# Nanobody substitutions against a Staphylococcus DUF6978 family protein

Target, a DUF6978 family protein from Staphylococcus: MCKEILTQYNIQLEEKCKGTINITATNSEKSFVLSYFVRPGKVSLNFRETEFNICLIRINLNNGFHKNSNNEIIRGNRIKIFSEEEYLRKNDGSTYMRAYALPYKIFEDNSDFVNQLFALLEYTKKRHNDNINVETNLFF

Starting nanobody, numbered sequentially along the chain: EVQLVESGGGLVQAGESLRLSCAASGSTSLILKMGWYRQPPGKQREGVAAITKDGTISYAESVKGRFAISKANAKNTVYLQMNSLRPEDTAVYYCKVRRPIDDYWGQGTQVTVSS

Backbone model:
Amino acid sequence: MCKEILTQYNIQLEEKCKGTINITATNSEKSFVLSYFVRPGKVSLNFRETEFNICLIRINLNNGFHKNSNNEIIRGNRIKIFSEEEYLRKNDGSTYMRAYALPYKIFEDNSDFVNQLFALLEYTKKRHNDNINVETNLFF
Amino acid sequence: EVQLVESGGGLVQAGESLRLSCAASGSTSLILKMGWYRQPPGKQREGVAAITKDGTISYAESVKGRFAISKANAKNTVYLQMNSLRPEDTAVYYCKVRRPIDDYWGQGTQVTVSS
């Protein structure tokens, strides 16, 4: 399953459904890594900038939770996005993500790893005024 | 949002020195790296020097030993000391600030080195 669906992006998934995808922007010096981990009842997708290893987007499909700086608890399937506001409000020098319950924008609330992976790849391809300004092309 | 103010450019003779400065203001708490790029006449913009939040420094090979980058953390300011200037160092010099998602560029300051 994982291999066949990603061939259109010239990406080969590992058979154990755990691995990384290198992503480079055509018109930028920035590079990114998408890490994924899939097993029954637990899906994790992580999109980060590689120079400073800053996580920009994380998708968790599991029974876990995240407490935002406003004390809101987001439980279950969720997306976490880099947030300067969270960094400033927490003021601990290390917390910089805000969680949102799924569904969120193009990310549906389901446990389908492939759909979430495609949504994440699509989301990172385009500029988004309210979230992340990333230009990406898959490894040339 | 970050604003960058560059200063220190000008016209000098070959072999002389200049010191550029770039002061950042606004949303400066998440600056990861500050540095200098230059665009020579008719050429593409190229990296010159950079310094990271933790103090790691990098230089373009063409300026090693002649240029020195430094920072004043309390002022969110980066400096480029340019010694032994050559005519080929003539360019518009741009300050750049890198943050986790967004980057900011200065307006540029002209450096002209005459023979």

All structures and effects described here were computed with a structural model, and none has been verified by measurement.

## Step 1: R98Y

R98Y, in CDR3, left predicted affinity essentially unchanged. The arginine had formed salt bridges with target E49 and E51 and lain against target K30, whereas the tyrosine only grazed target E29. A backbone hydrogen bond to K30 moved from binder I101 to R99. The contacts did not explain why losing the salt bridges cost so little, and the starting design remained the parent.

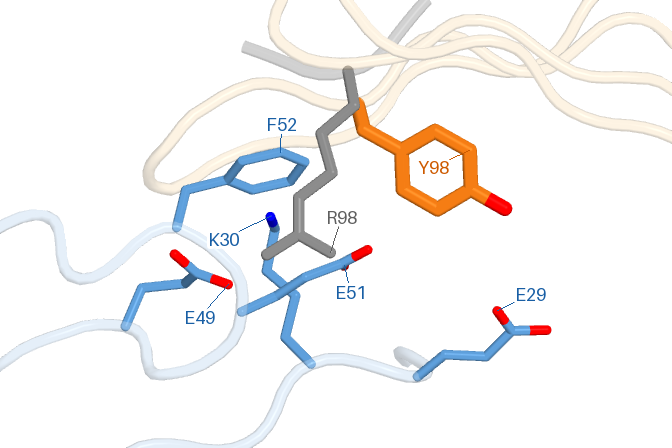
R98Y near target E29, K30, E49, E51 and F52, with the old side chain in gray, the new one in orange and target residues in blue. Only one of the repeated predictions is pictured each time, with dashes for its possible hydrogen bonds; a bond that most other predictions lack is treated as absent in the text.

## Step 2: D102N

With D102N, also in CDR3, the nanobody was a better predicted binder. The aspartate had no stable contact, and the asparagine just brushed target R127. Target K30 now took backbone hydrogen bonds from binder R99 and P100 instead of I101, while binder R98 lost its salt bridge to target E49 and its packing against E51. Removing the charge may have helped by letting the loop settle differently. D102N was carried forward.

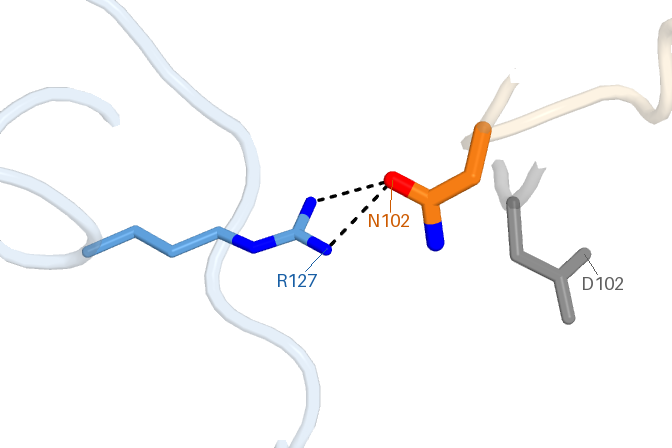
D102N beside target R127.

## Step 3: R98K

R98K came out behind the new parent in the prediction. Lysine kept the salt bridge to target E51 and, like arginine, sat close to the positive charge of target K30. It gave up packing against K30 for contact with target E51 and F52. These changes offered no clear reason for the decline, especially as tyrosine had been tolerated in the earlier parent. R98 stayed.

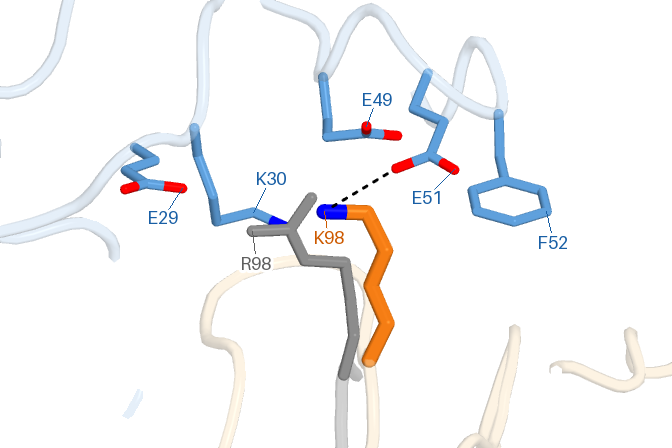
R98K with target E29, K30, E49, E51 and F52.

## Step 4: S29I

S29I, in CDR1, made no appreciable difference to the prediction. The serine's hydrogen bond to target E84 was replaced by nonpolar contact with target Y87 and L88, possibly an even trade. The parent kept its serine.

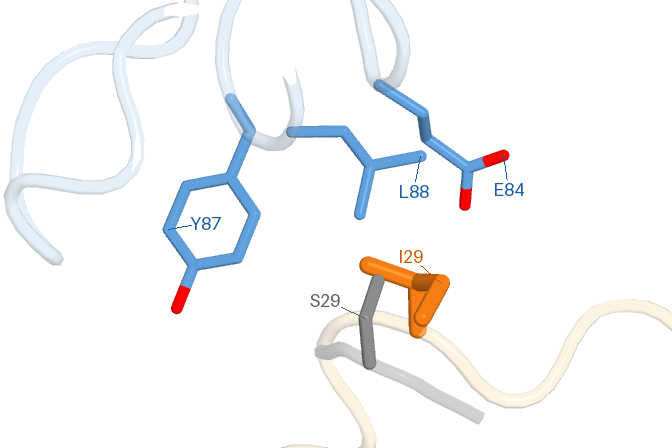
S29I next to target E84, Y87 and L88.

## Step 5: L30W and R99K

Predicted affinity increased when L30W in CDR1 was combined with R99K in CDR3. Leucine had touched target F82 and Y87; the larger tryptophan kept both and also reached I54, E84 and Y96. The new lysine preserved the salt bridge to target E84, although the backbone hydrogen bond from position 99 to target K30 was absent in this model.

A broad indole ring suits such a largely aromatic patch, but this step could not divide the credit between the substitutions. Both entered the parent.

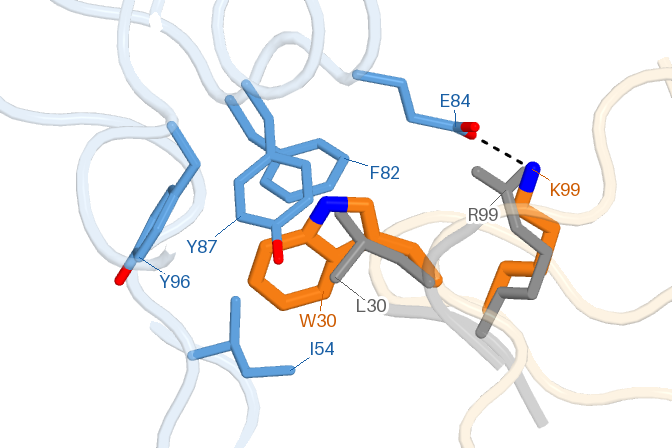
L30W and R99K with target I54, F82, E84, Y87 and Y96.

## Step 6: T52D

The CDR2 substitution T52D finished about level with the parent in the prediction. Aspartate rested against target F52 as threonine had, and binder framework residue Y37 picked up contact with target E29. The added charge found no salt-bridge partner and brought no evident benefit, so T52 was retained.

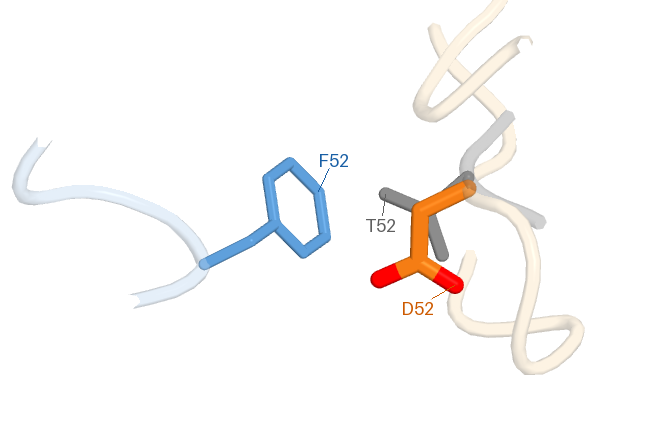
T52D against target F52.

## Step 7: L32D and N102Q

L32D in CDR1 together with N102Q in CDR3 made a much poorer predicted binder. Leucine had lain against target F52 and I54. Aspartate reached only F52, and binder T52 lost its own contact with that ring. At position 102, faint contacts with target K30, R127, H128 and N129 dwindled to K30 alone.

A carboxylate is costly to strip of water beside nonpolar side chains, which made L32D a plausible cause, though N102Q may have contributed. Neither was kept.

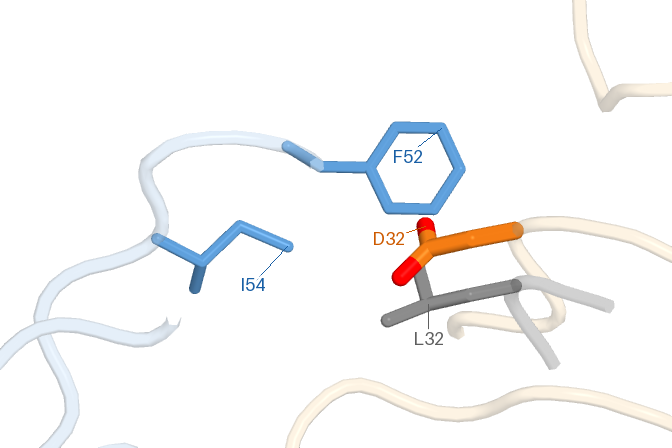
L32D beside target F52 and I54.

## Step 8: D103T

Predicted affinity decreased with D103T in CDR3. The aspartate had formed a salt bridge with target K30, which the neutral threonine scarcely reached. Binder I101 also lost a backbone hydrogen bond to target H128. A new salt bridge between binder K96 and target E29 apparently did not compensate, and D103 remained.

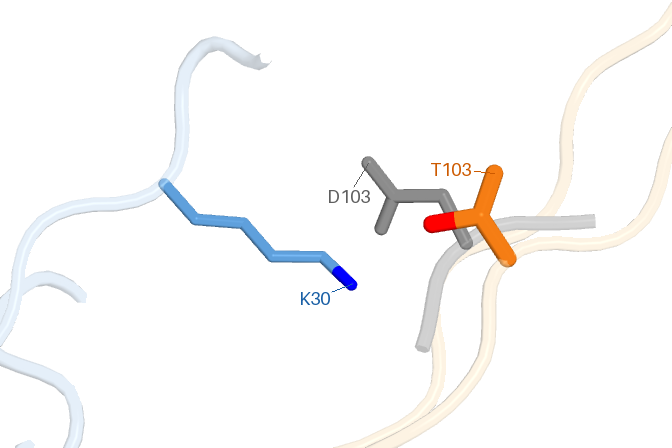
D103T near target K30.

## Step 9: S29A

S29A neither raised nor lowered predicted affinity to any clear degree. Without the hydroxyl, the hydrogen bond to target E84 gave way to a glancing contact, while binder D103 gained packing against target K30. As with isoleucine, the hydrogen bond appeared dispensable. The parent was unchanged.

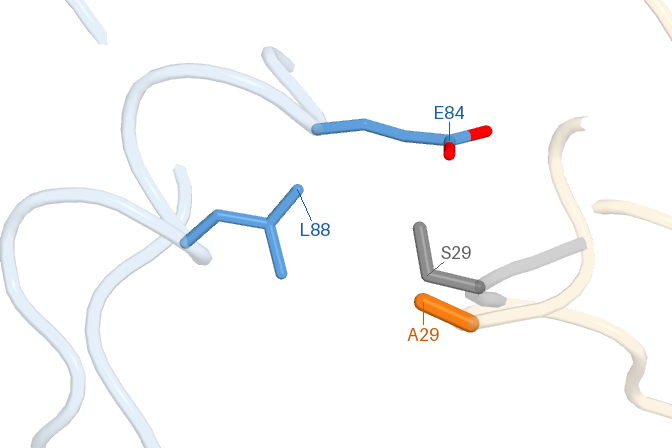
S29A with target E84 and L88.

## Step 10: I101E

I101E, in CDR3, came out ahead in the prediction. Isoleucine had leaned on target F82, with backbone hydrogen bonds to target K30 and H128. Glutamate left F82 and K30, lay along target L56 and H128, hydrogen-bonded to H128 and formed a salt bridge with R127. Binder K33 also gained contact with target F52.

Glutamate probably suited this site because its methylene groups could cover nonpolar surface while its carboxylate reached the arginine and histidine. I101E joined the parent.

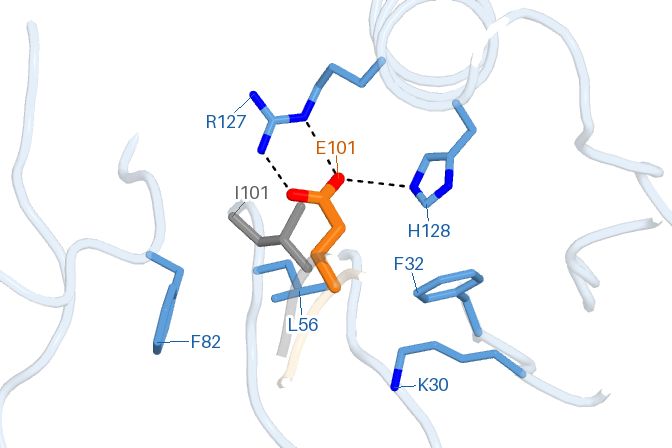
I101E among target K30, F32, L56, F82, R127 and H128.

## Step 11: S29E

Predicted affinity held roughly steady with S29E. The glutamate lost the serine's hydrogen bond to target E84 and rested against target Y87 instead. Elsewhere, binder Y37 met target E29, and binder D103 packed against target K30. Position 29 of the binder again seemed indifferent to side-chain chemistry, and serine stayed.

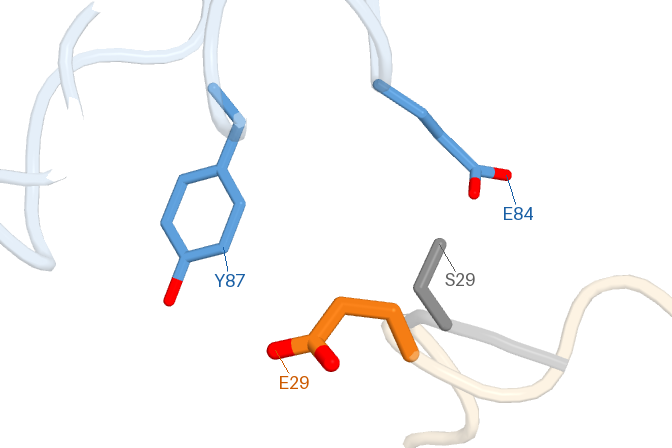
Binder S29E beside target E84 and Y87.

## Step 12: L32V and K33W

The CDR1 pair L32V and K33W fell far behind in the prediction. In the parent, both residues touched target F52, and K33 formed a salt bridge with target E51. The model could not place the variant reliably, so its contacts could not be read. Shortening the leucine, removing the positive charge or adding a bulky ring could each have been responsible. The pair was discarded.

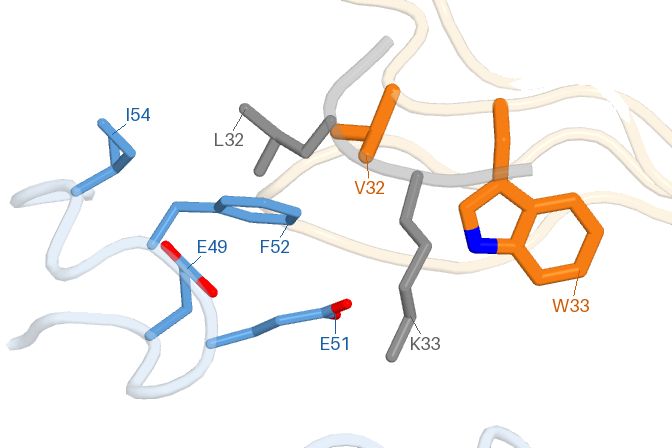
L32V and K33W with target E49, E51, F52 and I54.

## Step 13: S27Q and L32R

Combining S27Q and L32R in CDR1 gave a poorer predicted binder. Glutamine only skimmed target E84, to which serine had hydrogen-bonded. Arginine kept the contact with target F52 and added I54, but formed no salt bridge, and binder T52 lost touch with F52. Either the missing hydrogen bond or an unpaired charge on a nonpolar surface might account for the decline. Neither substitution was adopted.

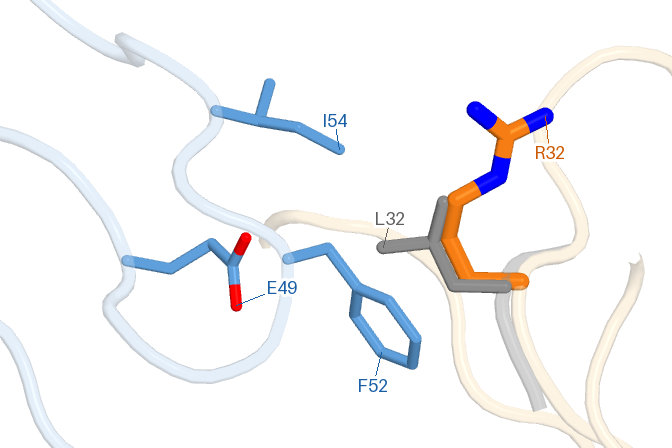
L32R near target E49, F52 and I54.

## Step 14: W30N

Predicted affinity decreased sharply with W30N. Tryptophan had spanned target I54, F82, E84, Y87 and Y96, and the small, polar asparagine held on to Y87 alone. Binder L32 gained contact with target I54, but binder K33 lost packing against target F52, as did binder E101 against target H128. This single substitution suggested that covering the aromatic patch was central to the interface. W30 was retained.

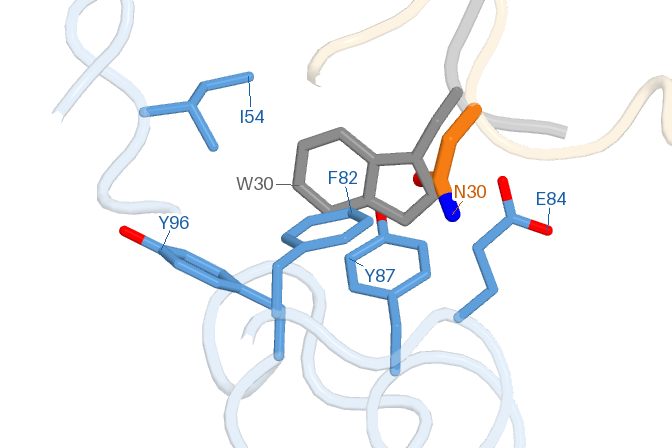
W30N with target I54, F82, E84, Y87 and Y96.

## Step 15: W30F and E101T

W30F paired with E101T came out behind in the prediction. Phenylalanine preserved the tryptophan's contacts except that with target E84. Threonine touched target F82 but gave up L56, H128 and the salt bridge to R127. Binder P100 lost its backbone hydrogen bond to target K30, while binder L32 gained contact with target I54.

The contacts pointed more toward position 101, although the smaller ring could also have played a part. The parent stood.

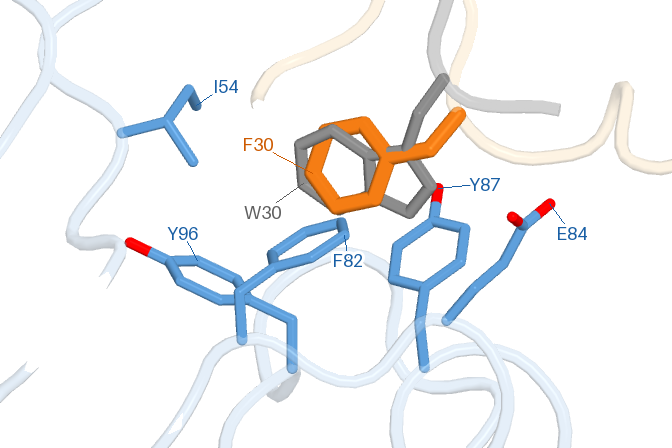
W30F against target I54, F82, E84, Y87 and Y96.

## The resulting design

The best design was the one reached in step 10, carrying L30W, R99K, I101E and D102N. It was a far better predicted binder than the starting nanobody, and its interface was modelled with confidence.

Final sequence: EVQLVESGGGLVQAGESLRLSCAASGSTSWILKMGWYRQPPGKQREGVAAITKDGTISYAESVKGRFAISKANAKNTVYLQMNSLRPEDTAVYYCKVRKPENDYWGQGTQVTVSS

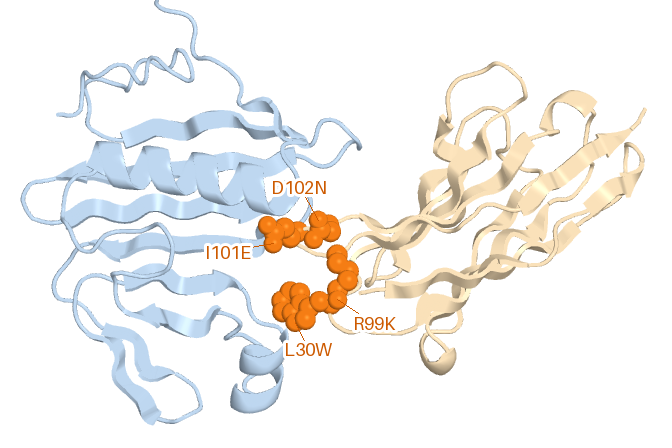
The whole final complex, with the target in pale blue, the binder in pale orange and side chains that differ from the start as orange spheres.

## What the predictions favor for this target

The predictions favor a large aromatic residue at binder position 30, covering target I54, F82, Y87 and Y96, with binder P100 sharing I54 and F82. Tryptophan served best among the designs tried, and a small polar residue there should be avoided.

Around that patch, they favor complementary charges: glutamate at binder position 101 facing target R127 and H128, and aspartate at 103 near target K30. The best design also paired binder K33 and R98 with target E51, and binder K99 with target E84. Charge was not the whole story at position 98, where lysine fell behind and tyrosine was neutral in an earlier parent. At 102, asparagine was preferred to aspartate.

Beside target F52, leucine at binder position 32 and lysine at 33 are the safer choices. Every variant that altered them lost predicted affinity, though each carried two substitutions, and the same caution applies to binder S27. Binder position 29 accepted small, hydrophobic and acidic side chains, and position 52 accepted aspartate, all without a predicted gain.